# Two Helices on a Sulfolobaceae Regulator: Worked Questions

The target is a putative transcriptional regulator from Sulfolobaceae.

Target sequence: MESRSPGEEVKSICPIVETIKIIGTESRLIVLRYLFDGPKGFNQLLRLTGLSSKTLSSTLKFMEESGIVERKVVATRPFKVEYTLTQKGKDLESLFKQMGQWGEKWVLNRGS

Starting binder sequence: HNEEEEEALREHKEELKEMAYKHVREKKKELEGKGEKGEKELREIAESIYNFLRDNIGDPEILEEVKKRLEKIIQ

Here is the predicted structure of the unmutated complex.
């Protein structure tokens, strides 16, 4: 049988779907939300996000592997390691602002 | 799934330790030849690194190993 599998001919890359695959969990969205405010240490992110250490670690690992977040030694005295957004990560901020506006209006019923 | 998240946490802690040890080694090289002032500064850096790892890892047995490793690096 020479017919192509159904996925090969209609398989197209949807940018929105691919974006959701990267940012589309609650833990990733919450971590991004706080990193838009500037670099954060691990313990700062634990306090701000309310995530467990295990969940935050796996979330940051994925975001580093995806090129959205990077980890840097930012000071020696005191020694300090922070997570910050790459340019790829920073470019998500306008998207988040619009998603938040939509959510406030339509999901949280604010302003109506 | 829970097992994967626990491995991620372990890896995170190991990566923090490796970043810290690398940083101390680099500072030791930068401070070589500066006599007692360099030795004092290196000890202060190692103490700061220990405090950072204590605050981020927190396991007493691991921290004892960290303390010994840092002392060996800066000797």
């Amino acid at each position: 049988m020479e017919s192509r599998s159904p996925g090969e001919e209609v398989k197209s890359i949807c940018p929105i779907v691919e974006t959701i695959k990267i940012i589309g969990t609650e833990s990733r969205l919450i971590v991004l939300r706080y990193l838009f405010d500037g670099p954060k240490g691990f313990n700062q992110l634990l306090r701000l996000t309310g995530l467990s250490s295990k969940t935050l670690s796996s979330t940051l690992k994925f975001m580093e592997e995806s090129g959205i977040v990077e980890r840097k030694v930012v000071a020696t005295r005191p020694f300090k390691v922070e997570y910050t957004l790459t340019q790829k990560g920073k470019d998500l901020e306008s998207l988040f602002k619009q998603m938040g506006q939509w959510g406030e209006k339509w999901v949280l019923n604010r302003g109506s | 799934h829970n097992e994967e998240e626990e491995e991620a946490l372990r890896e995170h802690k190991e990566e923090l330790k490796e970043m810290a040890y690398k940083h101390v080694r680099e500072k030791k090289k930068e401070l070589e030849g500066k006599g007692e002032k360099g030795e004092k500064e290196l000890r202060e850096i190692a103490e700061s690194i220990y405090n950072f790892l204590r605050d981020n890892i927190g396991d007493p047995e691991i921290l004892e190993e960290v303390k010994k490793r840092l002392e060996k690096i800066i000797q």

No binding was measured for this document; every structure and every outcome in it is computed.

## Both helices over the target's strands and loop

Q: The first mutant carries H12V, H23F and N56H. In helix 1, His12 packs on the target's Phe42 and hydrogen-bonds to its Tyr83, while His23 packs on Val73, Thr76 and Phe79 and hydrogen-bonds to Thr76. Asn56, in helix 2, only grazes Phe42 and Asn43. How does the mutant compare with the starting design?

A: It is less likely to bind, by the model, so the working design stays as it is. No reliable arrangement emerges for the new side chains. Phenylalanine cannot replace His23's hydrogen bond to Thr76, which may contribute, but the three mutations cannot be separated.

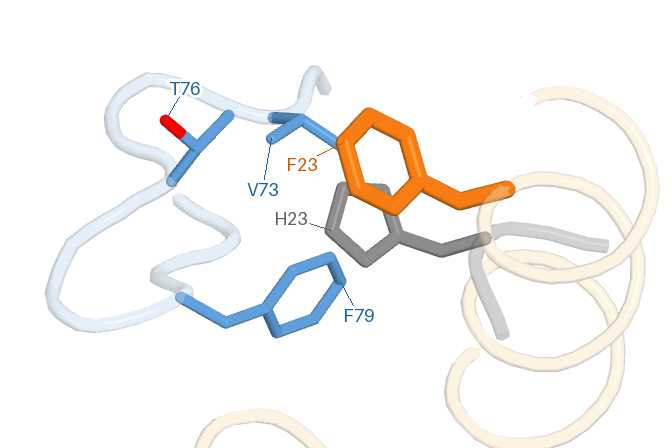
H23F in close-up, with the old side chain gray, the new one orange, and the target's Val73, Thr76 and Phe79 blue. In every panel, a dashed line is a polar contact in that particular model; the description keeps to bonds found in a majority of the models.

Q: Next come E15Y, A20M and S48L. Glu15 forms a salt bridge with the target's Arg71, though it also sits near the like-charged Glu64. Ala20 packs on Phe79, and Ser48 in helix 2 hydrogen-bonds to the backbone of Phe79. What does this trio do?

A: The calculation sees little difference, and the mutations are not kept. Tyr15 still packs on Arg71 without the salt bridge, Met20 still packs on Phe79, and Leu48 rests on Arg77 instead of bonding to Phe79. Nearby, the binder's Met19 trades Arg71 and Val81 for Val73, and His23 loses Val73. Perhaps the new nonpolar contacts roughly offset the lost polar ones.

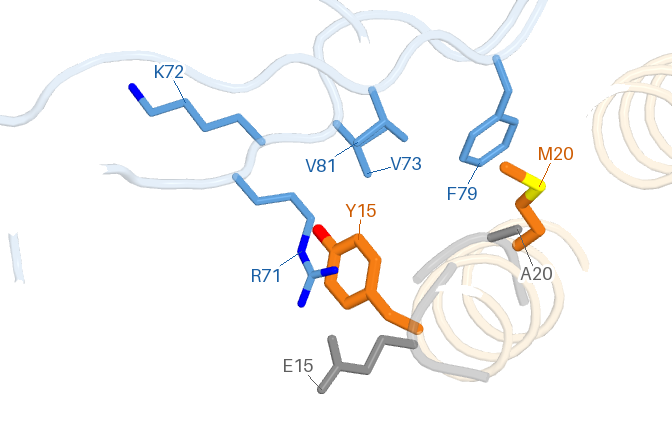
E15Y and A20M in close-up, with the target's Arg71, Lys72, Val73, Phe79 and Val81.

Q: Now L16A, H23F and D55E are tried together. Leu16 lightly touches the target's Arg71 and Val81, His23 has the contacts described above, and Asp55 in helix 2 hydrogen-bonds to Asn43 through its own backbone. Is the mutant favored?

A: It is disfavored by the calculation, and the working design does not change. The new contacts cannot be read with confidence. Alanine offers less nonpolar surface than leucine, and H23F again removes a side chain able to bond to Thr76; either could matter, but neither is isolated.

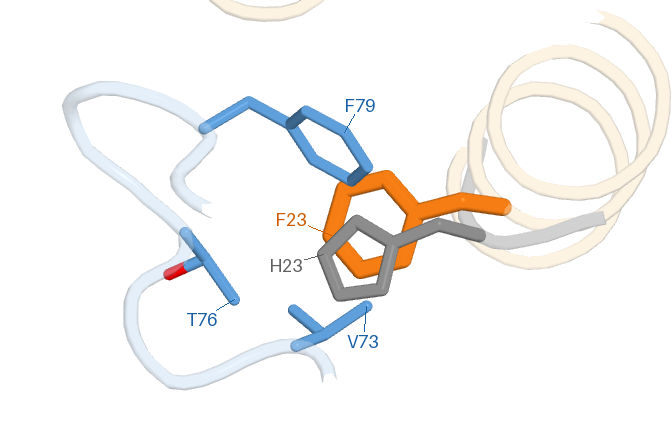
H23F in close-up, with the target's Val73, Thr76 and Phe79.

Q: A20E is a single mutation in helix 1, where Ala20 lies against the target's Phe79. What happens when this small side chain becomes a charged one?

A: The mutant is predicted to bind much worse, and alanine stays. The model no longer settles on a dependable pose. A likely reason is that a negative charge is poorly suited to a place beside a nonpolar aromatic ring.

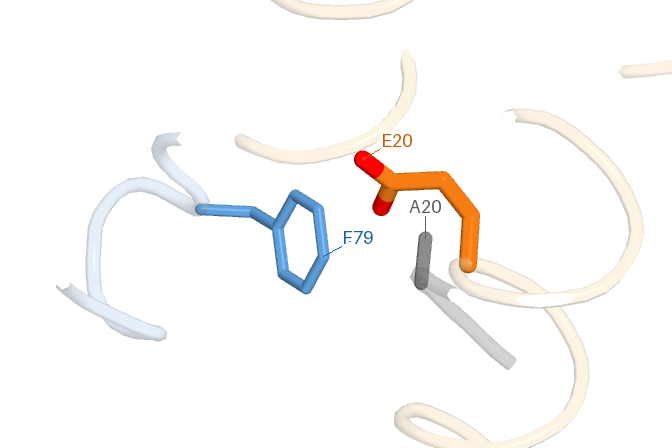
A20E in close-up, with the target's Phe79.

## The start of helix 1, beside Lys54 and Ser57

Q: This mutant combines E6Q, A8E and K27L, all in helix 1. Glu6 packs on the target's Lys54 and forms a salt bridge with it, Ala8 packs on Ser57 and Ser58, and Lys27 packs on Thr76. How does it fare?

A: By the model it is far less likely to bind, and none of the three is carried forward. The replacement contacts are not resolved. Glutamine has no charge with which to pair Lys54, a plausible part of the loss, though the other two mutations may share in it.

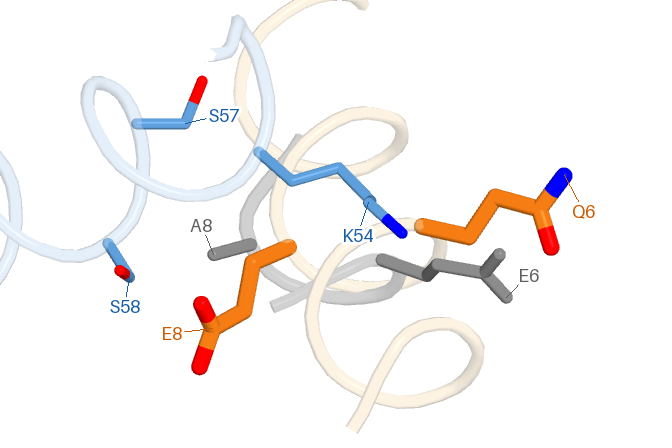
E6Q and A8E in close-up, laid onto the earlier design's pose, with the target's Lys54, Ser57 and Ser58.

## Helix 2 beside Phe79

Q: F52Y changes one aromatic residue of helix 2 into another. Phe52 packs on the target's Phe79, Lys80 and Val81. Does the added hydroxyl matter?

A: The mutation is favored by the calculation, and Tyr52 joins the working design. It keeps all three packing contacts, while the binder's Asn56 gains a hydrogen bond to Asn43. Tyrosine retains the aromatic ring and adds a polar group, which may suit a site that mixes nonpolar and polar surface.

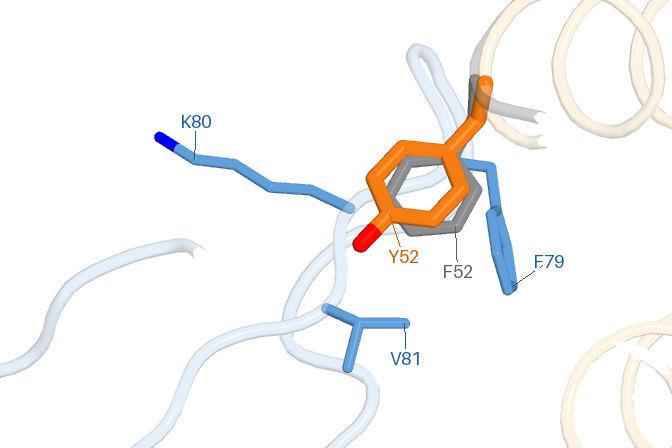
F52Y in close-up, with the target's Phe79, Lys80 and Val81.

## Along helix 1

Q: Starting from the Tyr52 design, A8L, H12F and G33S are combined. Ala8 packs on the target's Ser57 and Ser58; His12 packs on Phe42 and hydrogen-bonds to Arg71 and Tyr83; Gly33, in the loop between the helices, has no steady target contact. What is the result?

A: The mutant is predicted to bind worse, so the Tyr52 design stands. Leu8 packs on Ser58 and Lys61, and Phe12 on Phe42, Ser57 and Tyr83. Around them, the binder's Leu9 loses Ser53 and Ser57, and Glu11 gives up its salt bridge with Lys61 and sits near the like-charged Glu65, although Glu15 gains a salt bridge with Lys61. The bulk of Leu8 may disturb its neighbors, but this mutant cannot prove it.

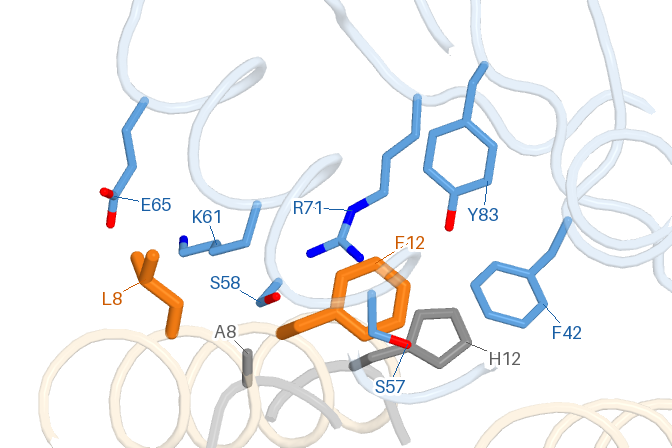
A8L and H12F in close-up, with the target's Phe42, Ser57, Ser58, Lys61, Glu65, Arg71 and Tyr83.

Q: L16Q is tested alone. Leu16 packs on the target's Val81. Can a polar side chain of similar length take its place?

A: Not according to the calculation, which disfavors it; leucine remains. Gln16 makes only slight contact with Arg71, Val81 and Tyr83. His12 also loses its bond to Tyr83, and His23 its packing on Thr76. The likely reason is polarity: an amide is a poorer partner for valine than a nonpolar side chain.

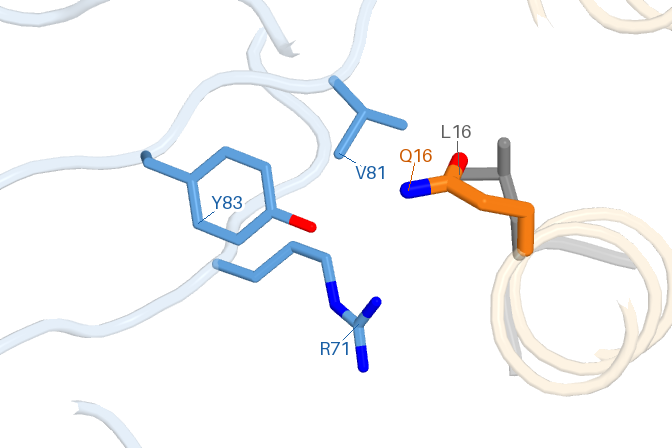
L16Q in close-up, with the target's Arg71, Val81 and Tyr83.

Q: H12W, E15D and M19W are made together. His12 packs on the target's Phe42 and bonds to Arg71 and Tyr83, Glu15 has its salt bridge with Arg71, and Met19 packs on Arg71, Lys72 and Val81. How does the model judge them?

A: It ranks the mutant far below the working design, which is unchanged. No trustworthy contacts can be listed. Two large tryptophans on one helix may simply be too bulky here, but the shorter Asp15 could also contribute.

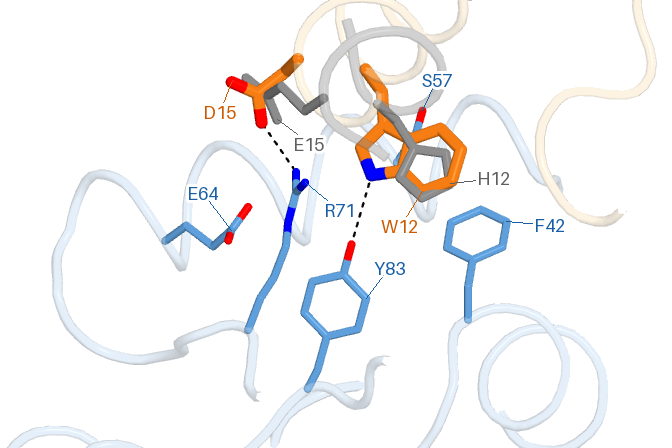
H12W and E15D in close-up, with the target's Phe42, Ser57, Glu64, Arg71 and Tyr83.

Q: E5P, A8N and S48P alter both helices. Glu5 packs on the target's Lys54, Thr55 and Ser58 and hydrogen-bonds to Thr55; Ala8 packs on Ser57 and Ser58; Ser48 bonds to the backbone of Phe79. What follows?

A: Predicted binding is much worse, and all three are dropped. The interface is no longer modelled with confidence. Proline tends to disrupt helices and cannot supply the side-chain hydrogen bonds of Glu5 or Ser48, a probable cause, with the share of A8N unknown.

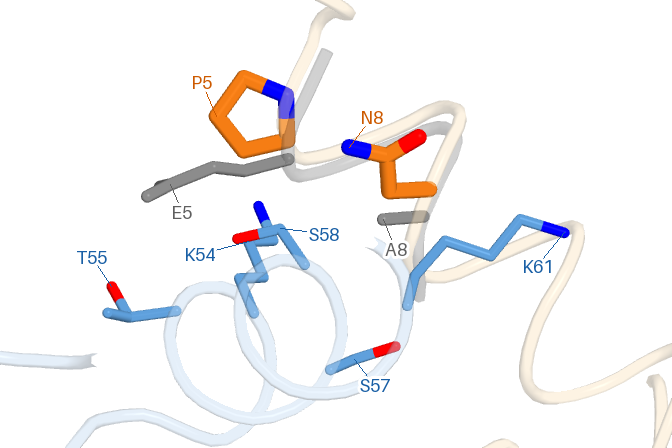
E5P and A8N in close-up, with the target's Lys54, Thr55, Ser57, Ser58 and Lys61.

Q: A8L now appears by itself. Ala8 packs on the target's Ser57 and Ser58. What does the larger side chain do without companions?

A: It makes the design less likely to bind, by the model, and alanine is retained. Leu8 reaches Ser58, Lys61 and Phe62, but Glu5 loses its packing on Lys54 and its bond to Thr55, and Glu6 loses its packing on Lys54. The extra size probably costs more in these neighboring contacts than it earns.

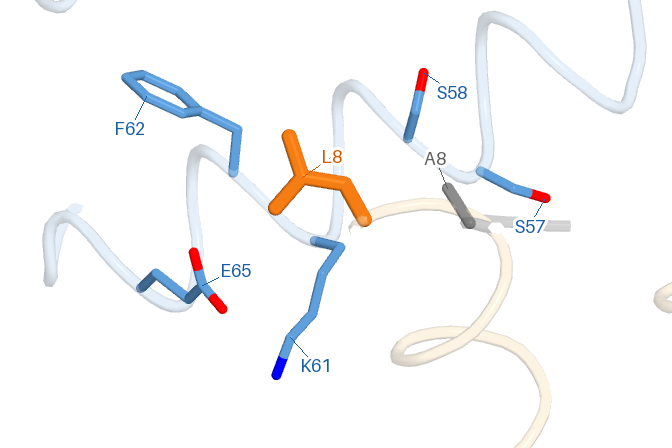
A8L in close-up, with the target's Ser57, Ser58, Lys61, Phe62 and Glu65.

Q: E5D, E15N and A20L are combined in helix 1. Glu5 packs on the target's Lys54, Thr55 and Ser58 and bonds to Thr55, Glu15 pairs with Arg71, and Ala20 packs on Phe79. Is this mutant favored?

A: It is strongly disfavored by the calculation, leaving the working design in place. The new side chains have no dependable placement. Asparagine lacks the charge to pair with Arg71, which may be one factor among three.

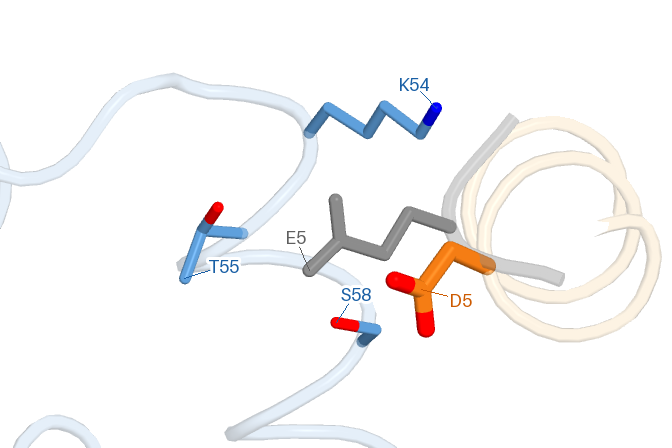
E5D in close-up, with the target's Lys54, Thr55 and Ser58.

Q: L9E, H12F and V24L also share helix 1. Leu9 packs on the target's Ser53, Lys54 and Ser57; His12 packs on Phe42 and bonds to Arg71 and Tyr83; Val24 has no steady target contact. How does this trio compare?

A: It is predicted to bind far better, and all three mutations enter the working design. Glu9 packs on Lys54 and Ser57. Phe12 packs on Phe42, Ser57, Leu60, Lys61, Arg71 and Tyr83, and its backbone bonds to Arg71. Leu24 still has no steady target contact. A negative charge near Lys54 and a broad nonpolar contact at position 12 may both help, but the trio does not divide the credit.

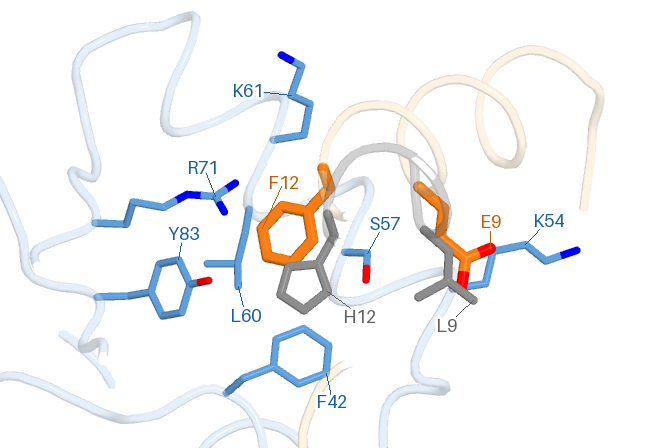
L9E and H12F in close-up, with the target's Phe42, Lys54, Ser57, Leu60, Lys61, Arg71 and Tyr83.

Q: F12Y adds one hydroxyl to the new working design. Phe12 has the wide set of contacts just described. Does tyrosine serve as well?

A: Far from it, by the model: the mutant is much less likely to bind, and Phe12 stays. Tyr12 packs on the same six residues and even gains a hydrogen bond to Tyr83. Its backbone bond to Arg71 is gone, as are Glu15's packing on Lys61 and Asp55's backbone bond to Asn43. These contacts do not fully explain so large a drop.

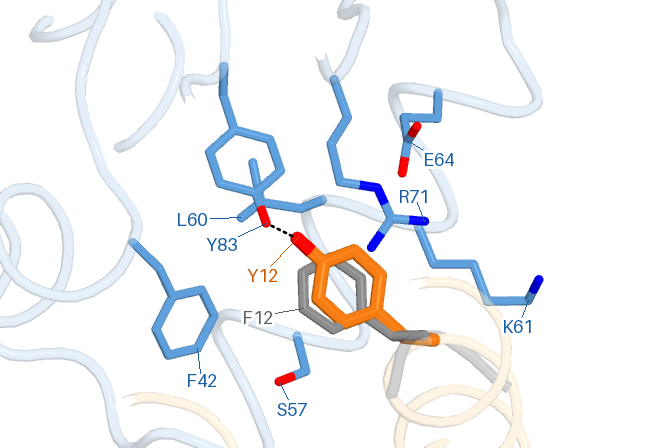
F12Y in close-up, with the target's Phe42, Ser57, Leu60, Lys61, Glu64, Arg71 and Tyr83.

## Both helices, from Lys54 to Arg77

Q: Y52Q returns to helix 2. Tyr52 packs on the target's Phe79, Lys80 and Val81, and its side chain hydrogen-bonds to the backbone of Val81. Is polarity without a ring enough?

A: The calculation puts this mutant far behind, so tyrosine is kept. Gln52 packs only on Phe79, and Asp55's backbone bond to Asn43 disappears. Losing the aromatic ring is the likeliest reason.

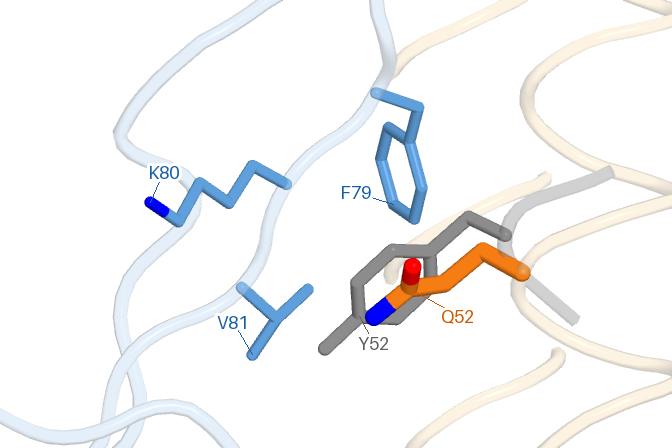
Y52Q in close-up, with the target's Phe79, Lys80 and Val81.

Q: E9R reverses a charge in helix 1. Glu9 packs on the target's Lys54 and Ser57. What does arginine do there?

A: It is predicted to bind worse, and Glu9 remains. Arg9 still packs on Lys54, but Glu5 loses its packing there and its bonds to Thr55 and Ser58. Two positive charges brought together probably repel.

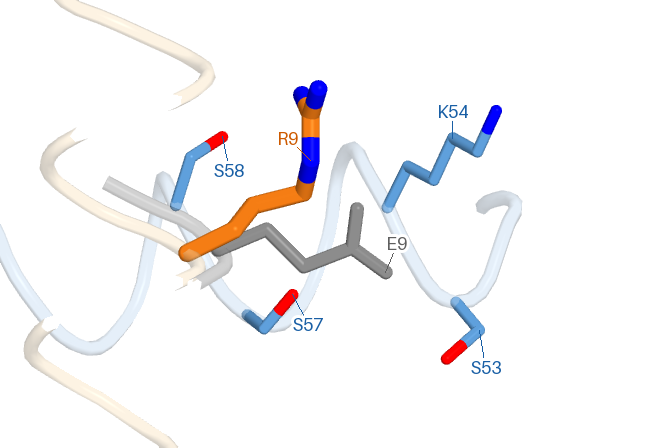
E9R in close-up, with the target's Ser53, Lys54, Ser57 and Ser58.

Q: E15M, I49F and N56Q span both helices. Glu15 forms salt bridges with the target's Lys61 and Arg71 despite nearby Glu64, Ile49 packs on Phe79, and Asn56 lightly touches Phe42 and Asn43. What is the verdict?

A: The mutant is much less likely to bind, by the model, and nothing is carried forward. Its contacts cannot be read reliably. Methionine cannot form Glu15's salt bridges, a possible contributor, but the trio hides individual effects.

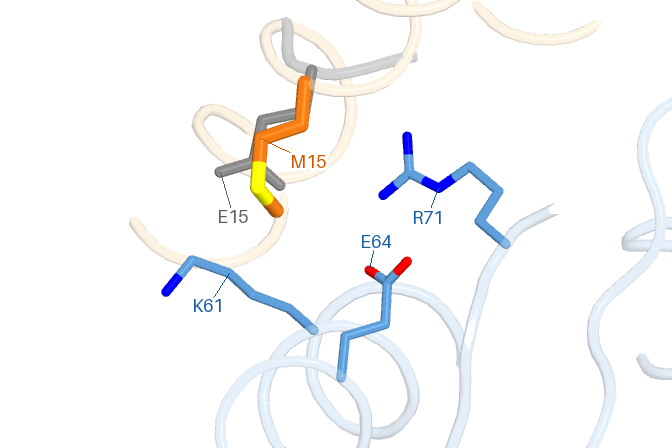
E15M in close-up, with the target's Lys61, Glu64 and Arg71.

Q: E41L removes a charge from helix 2. Glu41 packs on the target's Arg77 and forms a salt bridge with it. How much does that matter?

A: Hardly at all, by the calculation, and Glu41 is kept. Leu41 still packs on Arg77, which may make up for the lost salt bridge.

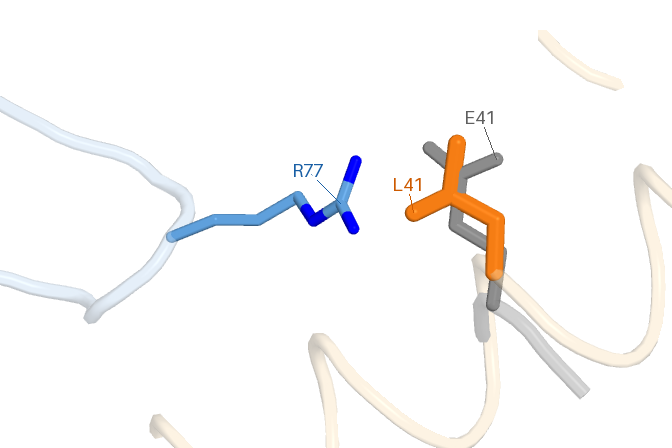
E41L in close-up, with the target's Arg77.

## What this target wants from a binder

The best design overall is the working design carrying L9E, H12F, V24L and F52Y. It is predicted to bind far better than the starting design.

Final binder sequence: HNEEEEEAEREFKEELKEMAYKHLREKKKELEGKGEKGEKELREIAESIYNYLRDNIGDPEILEEVKKRLEKIIQ

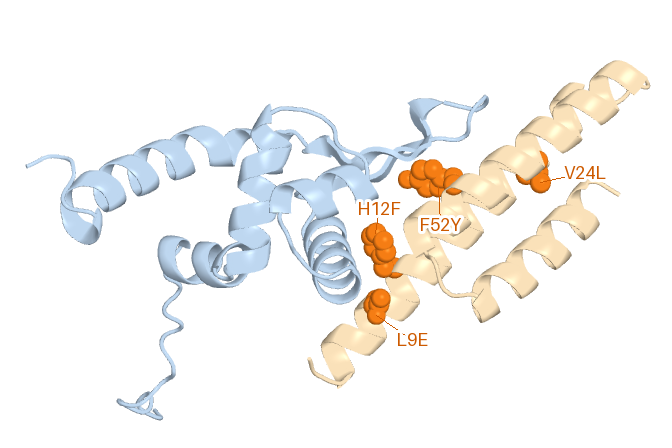
The whole final complex, with the target pale blue, the binder pale orange, and the side chains that differ from the start shown as orange spheres.

The predictions favor an aromatic residue at two positions, each with its own preference. Position 12, set among Phe42, Leu60, Arg71 and Tyr83, favors phenylalanine over tyrosine; phenylalanine also appears in a losing mutant, but alongside A8L, which is disfavored alone. Position 52, against Phe79, Lys80 and Val81, favors tyrosine over phenylalanine, and both over glutamine.

Between them, position 16 wants a nonpolar side chain such as leucine against Val81. Position 8 wants to stay small, since leucine is disfavored there. Position 20, on Phe79, should avoid a negative charge; methionine passes in one neutral combination, while leucine appears in a losing one.

Near Lys54, glutamate is favored over arginine at position 9, though its advantage over leucine is not isolated. Keeping Glu5 and Glu6 looks prudent, as does keeping Glu15 near Lys61 and Arg71, but their replacements were tested only in combinations, one of which, with E15Y, was neutral. His23 likewise seems worth keeping beside Thr76. At position 41, by Arg77, glutamate and leucine are about equally acceptable.

The main things to avoid, as the predictions have it, are charge against Phe79, positive charge beside Lys54, extra bulk at position 8 and, more tentatively, proline within the helices.